Q: The target is a DUF3168 domain-containing protein from Actinoplanes.

Target sequence: MITEHAAPVLAALRGIANPALTVSDGPADPQNPPDLPYVVPYISIDVPDAVSFEEAYDKVTCTIAVHSVAGNSDAVRRVADRVLAALLGLRPVIPGRDCSRIRRVDGQPPDWDRSTGRLLVWQVDVFEYETLPG

Starting minibinder: MRRRARRSRRARRRFFRLLRNFIRQHPDLFPDVDPDGDFSPEEVQRILDRAEPYEPPPRFHLRYLKRMFRRLFGRR

Structure prediction before any mutation:
């Protein structure tokens, strides 16, 4: 279930090119941090309970929290714009499911961090889409 | 129209969806926690606090979850 919903999102992010964008699958390794800039998608689903046996709906909501990380505010905004271009309005294709278009539902504007000894700037954009059998 | 209540419920569901994923990504920290459990705000706070010493800086994912939690459940 989660793998099927994550795959088209990861494919869209990994398909960003000219230049390619570093996509970390899960938290960045603090002992081997990726080169800046990079993105980390956190992807999760829930499956609603059936409402009745005659009208049961298997609706799945998939939430994608994308963290964009760069060395300055202009760079993080450019990375976030590329993420938006790749995901916003995309209609994922999942066999056996009707998918909505991905929409942006939440986020955090660029914020600064110096805790690692140098300036990092990070931004969060949260997206969602829904699927139904069909 | 109960738009404010619906937006609040959707925001809470979104937070818990992300929190479940966070718990699942850290099985060594949470072997005793059912990610699909119902968590009180106090239990959420304990989960996030348990992770803090094991997340090296800059802790972006954990910091974002804490920000969502504060937005949804408030601070004094």
């Amino acid at each position: 279930m989660i793998t099927e919903h994550a795959a088209p999102v990861l494919a869209a992010l990994r398909g960003i090119a000219n230049p390619a964008l570093t996509v970390s699958d899960g938290p960045a390794d603090p002992q081997n941090p990726p080169d800046l800039p990079y993105v980390v998608p956190y992807i999760s689903i829930d499956v609603p309970d059936a409402v009745s046996f005659e009208e049961a709906y298997d609706k799945v909501t998939c939430t994608i929290a994308v963290h964009s990380v760069a060395g300055n505010s202009d760079a993080v905004r450019r990375v976030a714009d590329r993420v938006l271009a790749a995901l916003l309005g995309l209609r994922p294709v999942i066999p056996g499911r009707d998918c909505s278009r991905i929409r942006r539902v939440d986020g955090q504007p660029p914020d600064w961090d110096r805790s690692t000894g140098r300036l990092l700037v990070w931004q969060v954009d949260v997206f969602e889409y829904e699927t139904l059998p069909g | 129209m109960r738009r404010r209540a619906r937006r609040s419920r959707r925001a809470r569901r979104r937070f818990f969806r992300l929190l479940r994923n966070f718990i699942r990504q850290h099985p060594d920290l949470f072997p005793d926690v059912d990610p699909d459990g119902d968590f009180s705000p106090e239990e959420v706070q304990r989960i996030l606090d348990r992770a803090e010493p094991y997340e090296p800086p800059p802790r972006f994912h954990l910091r974002y979850l804490k920000r969502m939690f504060r937005r949804l459940f408030g601070r004094r």

All structures and binding outcomes here are computed predictions, and none comes from an experiment.

The first design is L18K/F60V. The binder's Leu18 rests on the target's Thr63 and Ala65, and its Phe60 on the target's Val69, Asp113, Leu120 and Trp122. What happens?

A: Computed binding drops sharply, so the starting design remains the reference. No reliable pose emerges. A charge at 18 and a smaller side chain at 60 could each spoil nonpolar packing.

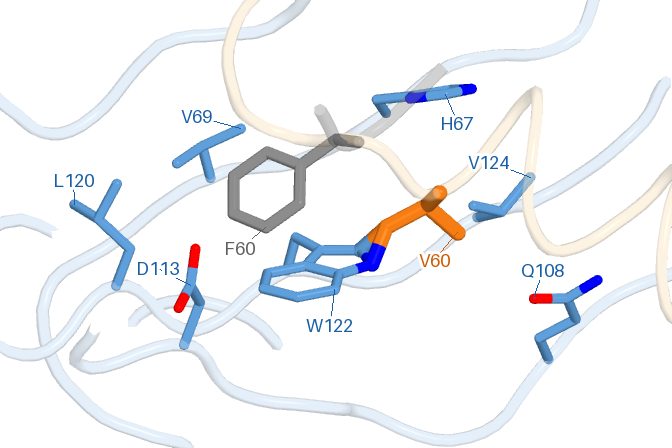
F60V near the target's Val69, Leu120 and Trp122, with the old side chain gray, the new one orange and target residues blue. Only one of the repeated predictions is pictured each time, with dashes for its possible hydrogen bonds; the text goes by what most predictions agree on, which may be fewer bonds.

Q: What about F60A alone, at that same patch?

A: It is predicted to weaken binding greatly and is dropped. Again the binder finds no convincing placement, suggesting that a methyl group cannot replace the ring against the target's Leu120 and Trp122.

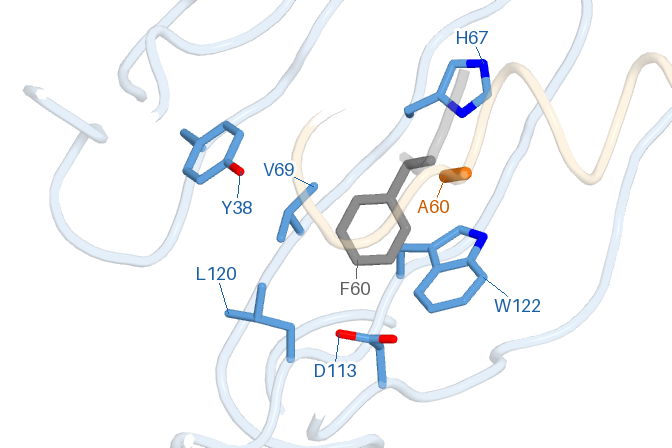
F60A beside the target's Val69, Leu120 and Trp122.

Q: Next is R17E/Q25R. The binder's Arg17 forms salt bridges with the target's Asp46 and Glu128 and hydrogen bonds with its Ser44 and Thr63. The binder's Gln25 grazes the target's Tyr42.

A: This pair is predicted to be very harmful and is discarded. The pose is uncertain. Glutamate facing two acidic residues would probably be repelled, though Q25R may contribute.

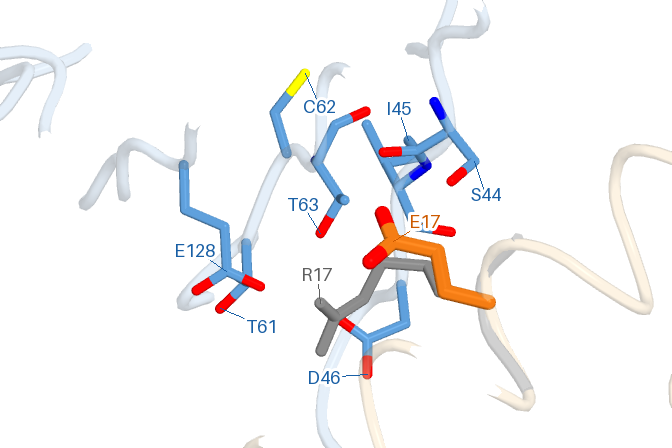
R17E, overlaid on the earlier pose, near the target's Asp46, Thr63 and Glu128.

Q: And P58H/R70Y? The binder's Pro58 lies against the target's Thr116, while its Arg70 has no lasting contact.

A: Computed binding goes up, and this becomes the reference. The pose shifts: His58 meets the target's Pro27 and hydrogen-bonds to its Tyr42. The binder's Phe22 also reaches that tyrosine, and its Pro56 moves onto the target's Thr116 and Leu120. Tyr70 stays clear of the target, so histidine's polar ring is the likelier cause, but neither change is tested alone.

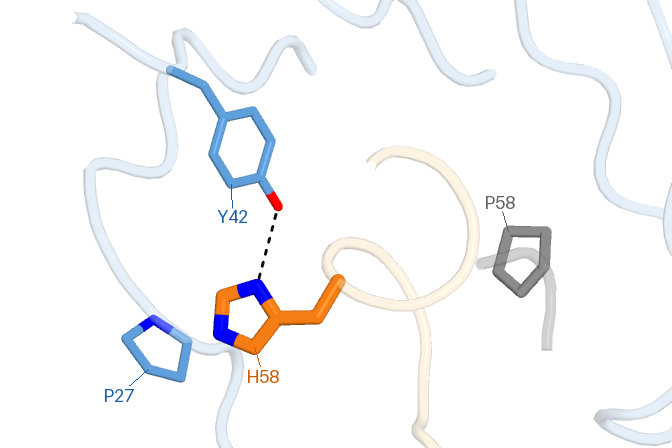
P58H with the target's Pro27 and Tyr42, the old binder overlaid on the new pose.

Q: In F22D/H61Q, both original binder residues touch the target's Tyr42, and His61 also packs against and hydrogen-bonds to the target's His67. How does it fare?

A: It is predicted to bind much more weakly, so the reference stands. Gln61 keeps the hydrogen bond, but Asp22 disengages, and the binder's His58 loses its hold on the target's Pro27 and Tyr42. Removing rings from around that tyrosine may be the cost.

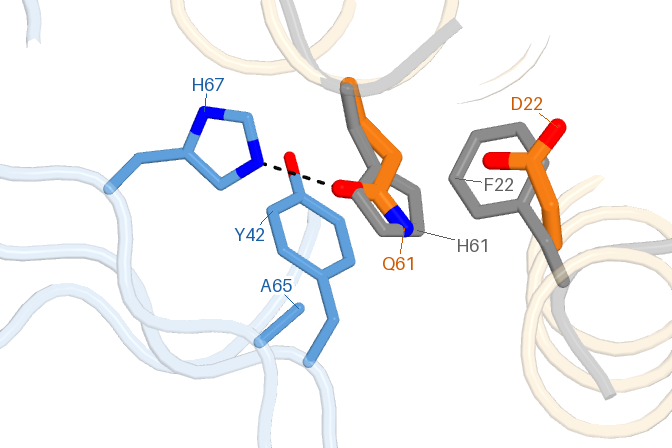
H61Q and F22D near the target's Tyr42 and His67.

Q: P56F replaces the binder's loop proline, which sits on the target's Thr116 and Leu120. What follows?

A: Computed binding falls steeply, and proline stays. Phe56 touches the target's Pro30 and Thr116 but not Leu120, and the binder's Pro57 loses its backbone hydrogen bond to the target's Tyr42. Proline's compact, rigid ring probably positions this stretch.

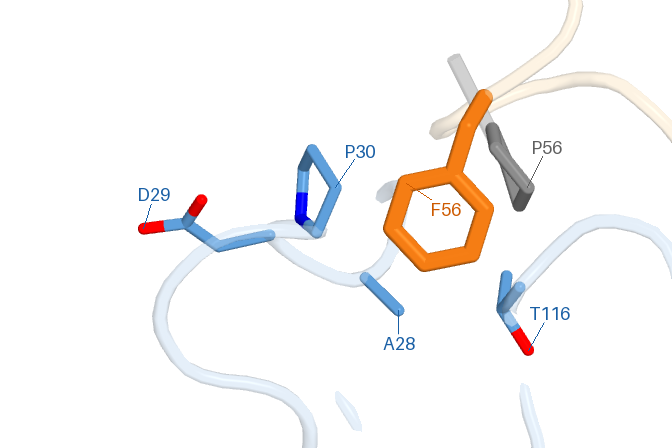
P56F near the target's Pro30 and Thr116, the old binder overlaid on the new pose.

Q: How about Q25F/F60M? The binder's Gln25 brushes the target's Ile2 and Ile43, and Phe60 occupies its patch around the target's Trp122.

A: The pair is predicted to weaken binding substantially and is not kept. Phe25 lies on the target's Gly26. Met60 reaches the target's Leu120 and Trp122 but misses Val69 and Asp113, so a flexible chain may cover this patch less well than a ring.

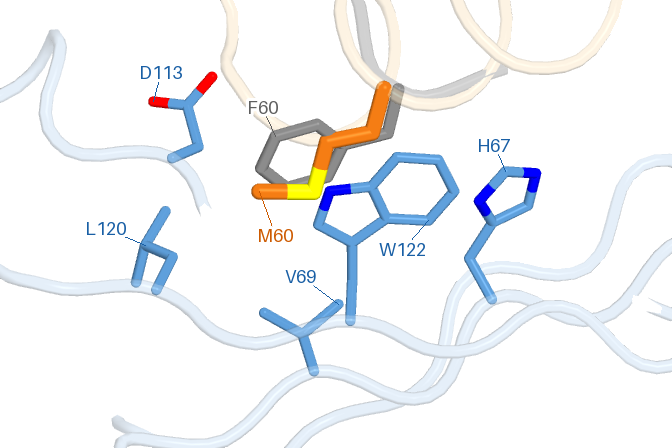
F60M among the target's Val69, Asp113, Leu120 and Trp122.

Q: H58P/H61F replaces two binder histidines, the first contacting the target's Pro27 and Tyr42, the second its Tyr42 and His67. What is the result?

A: Computed binding goes far down, leaving the reference in place. Pro58 sits by the target's Asp113 and Thr116 instead. Phe61 keeps the histidine's neighbors, but neither new side chain can hydrogen-bond, which plausibly explains the loss.

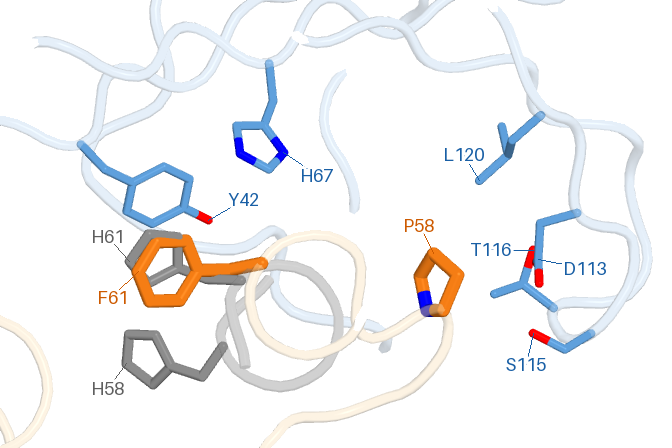
H58P and H61F near the target's Tyr42, His67 and Thr116, the old binder overlaid on the new pose.

Q: Now L18M, where the binder's leucine leans on the target's Thr63?

A: This is predicted to strengthen binding and joins P58H/R70Y in the reference. Met18 touches the same threonine, so the contacts offer no clear explanation. Its flexible side chain may simply fit the strand's surface better.

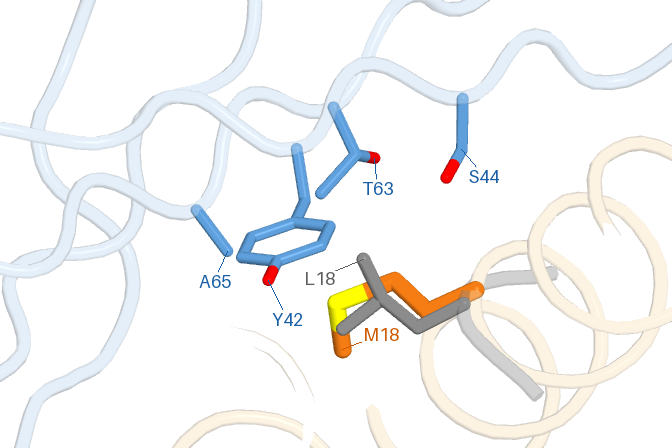
L18M beside the target's Ser44, Thr63 and Ala65.

Q: Consider P56E/P57V. The binder's Pro56 has a backbone hydrogen bond with the target's Ala28, besides touching Thr116 and Leu120. The binder's Pro57 nestles against the target's Gly26, Pro27 and Val40, its backbone bonding to Tyr42.

A: The design is predicted to bind more weakly and is set aside. Glu56 only skims the target's Pro30, Val57 rests on its Pro27 and Pro30, and both backbone bonds disappear. The prolines likely hold the chain in shape for those bonds.

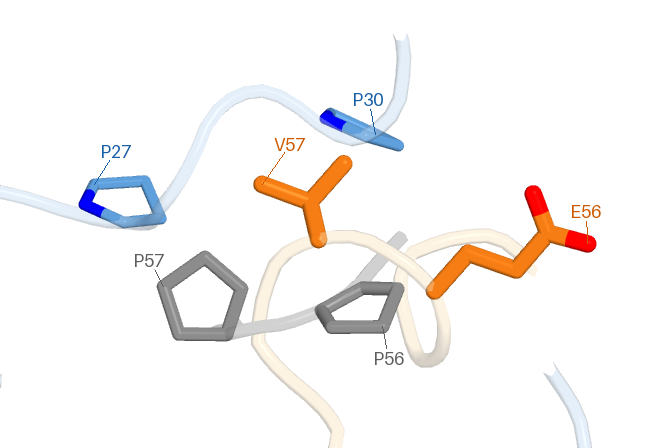
P57V and P56E by the target's Pro27 and Pro30, the old binder overlaid on the new pose.

Q: P56F/H61I changes that same Pro56, along with the binder histidine bonded to the target's His67. What is predicted?

A: A large drop in computed binding, so neither change is kept. Phe56 retains only the target's Thr116, while Ile61 packs against its Tyr42 and His67 without a hydrogen bond. P56F alone is already predicted to be harmful, so isoleucine's share is unclear.

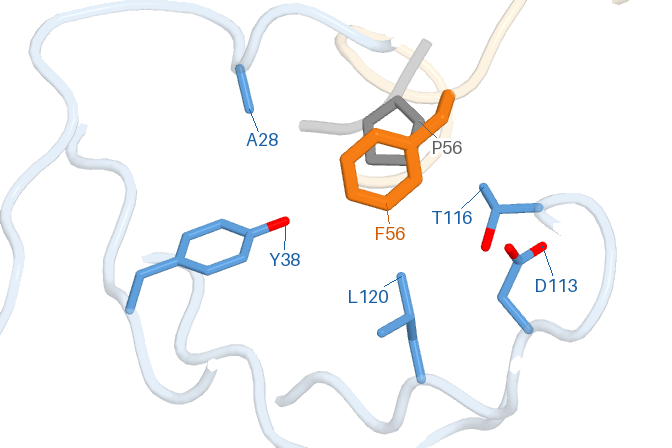
P56F near the target's Ala28, Thr116 and Leu120.

Q: And A5S/F60A? The binder's Ala5 has no steady partner, and Phe60 covers the target's Val69, Asp113, Leu120 and Trp122.

A: Computed binding goes down, and the reference holds. Ser5 stays off the interface, and Ala60 touches only the target's Trp122. Lost packing at 60 is the probable cause, consistent with F60A alone.

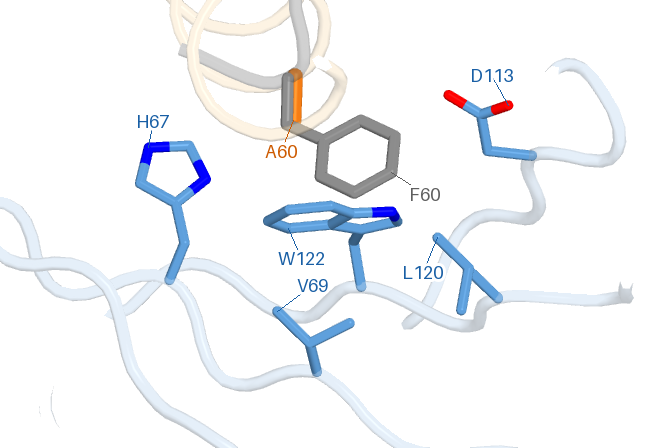
F60A facing the target's Val69, Leu120 and Trp122.

Q: F60S/R71I alters that phenylalanine and the binder's Arg71, which pairs with the target's Asp106. How does that go?

A: It is predicted to be very harmful and is not adopted. The pose shifts, with Ser60 hydrogen-bonding to the target's His67 and touching its Trp122, while Ile71 finds no partner. The new bond apparently cannot offset losing both ring and salt bridge.

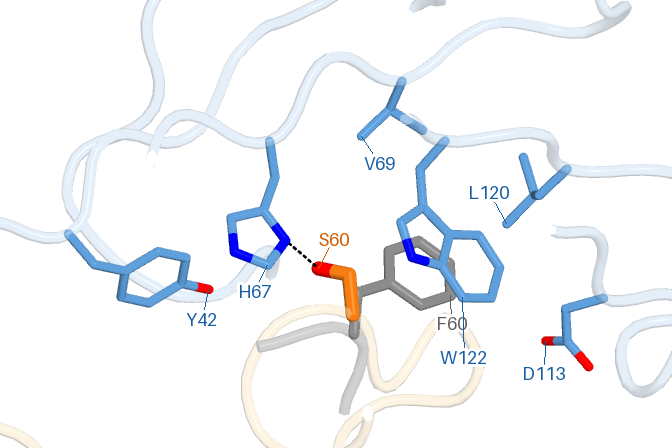
F60S near the target's His67, Leu120 and Trp122.

Q: What does P56F do alone now that the binder carries Met18, with Pro56 against the target's Ala28, Thr116 and Leu120?

A: It is predicted to weaken binding here too, so proline remains. Phe56 touches the target's Pro30 and Thr116, and the binder's Pro57 again loses the target's Val40 and Tyr42. The bulky ring seems to displace its neighbor.

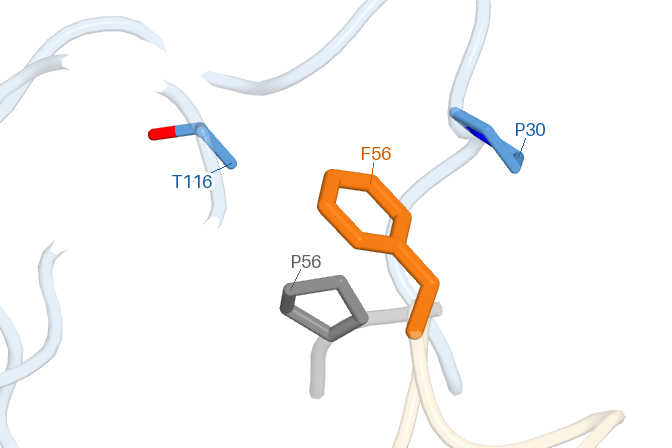
P56F beside the target's Pro30 and Thr116, the old binder overlaid on the new pose.

Q: H26F changes a binder loop residue with no stable target contact. What happens?

A: Computed binding declines, and histidine is retained. Phe26 makes no steady contact either. The neighboring Gln25 loses its hydrogen bond to the backbone of the target's Ile43, hinting at an indirect effect, but the cause is uncertain.

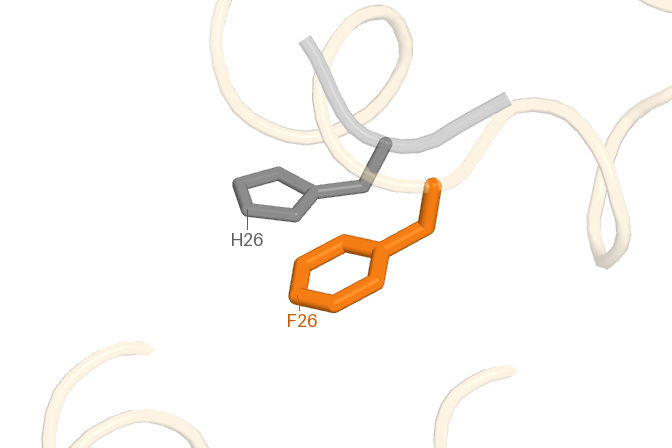
H26F, with no target residue close enough to draw.

Q: Then H61F/Y64S? The binder's His61 meets the target's Tyr42 and His67, and its Tyr64 lies over the target's Val124 and Val126, hydrogen-bonding to Asp106.

A: This design is predicted to bind far more weakly and is dropped. Phe61 packs without a hydrogen bond. Ser64 touches the target's Trp122 and Val124 and makes a backbone hydrogen bond to its Gln108, but loses Val126 and Asp106. Serine is probably too short, though either change could matter.

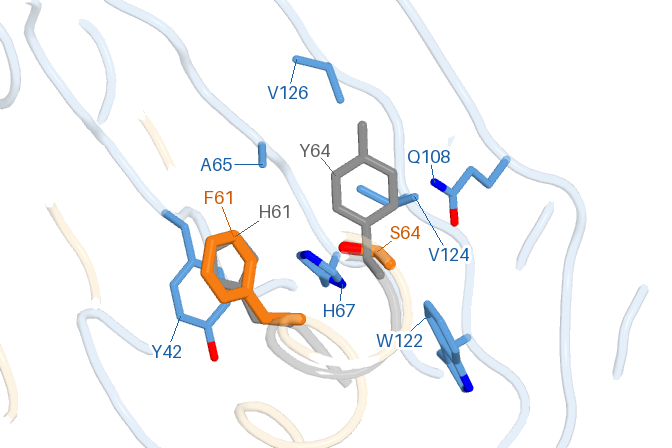
Y64S and H61F near the target's Tyr42, His67, Val124 and Val126.

Q: What about R67S? The binder's Arg67 bonds to the target's Gln108, lies against its Trp122 and forms a salt bridge with its Asp111.

A: The change is predicted to be harmful, so arginine stays. Ser67 keeps only a hydrogen bond to the target's Gln108, suggesting that arginine's reach and charge are useful here.

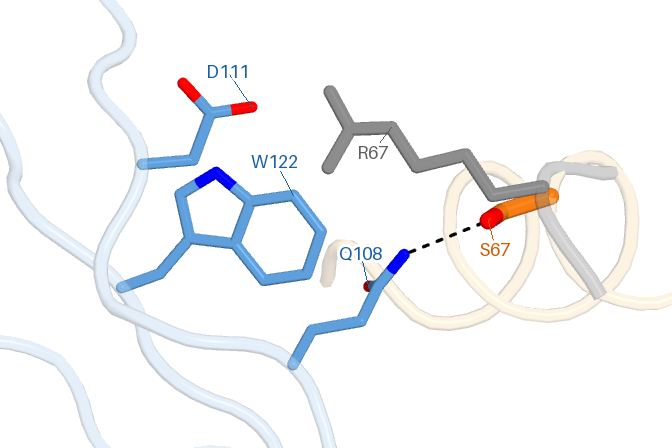
R67S beside the target's Gln108, Asp111 and Trp122.

Q: Which design is best overall?

A: The one carrying L18M/P58H/R70Y, predicted to bind much more tightly than the start, with a confidently modelled interface.

Final sequence: MRRRARRSRRARRRFFRMLRNFIRQHPDLFPDVDPDGDFSPEEVQRILDRAEPYEPPHRFHLRYLKRMFYRLFGRR

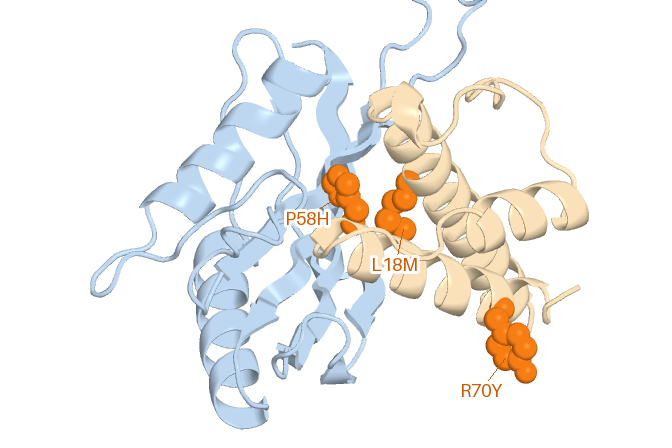
The final complex, with the target pale blue, the binder pale orange and side chains that differ from the start as orange spheres.

Q: What does this target want from a binder?

A: The predictions favor rings on its exposed strands: binder Phe60 on the target's Leu120 and Trp122, Tyr64 over its valines, and Phe22, His58 and His61 around its Tyr42, with the histidines adding hydrogen bonds. They also favor methionine at binder position 18 and prolines at 56 and 57.

The target's acidic residues pair with binder arginines: Glu128 with Arg14 and Arg17, Asp46 with Arg17, Asp113 with Arg59 and Arg63, Asp111 with Arg67, and Asp106 with Arg71. Of these arginines, only Arg67 is changed alone.

The predictions argue against shrinking Phe60 or Arg67 and against phenylalanine at 56 or 26. Less certainly, since the evidence comes from paired changes, they disfavor acidic residues at 17 or 22, lysine at 18, and replacing His61 or Tyr64.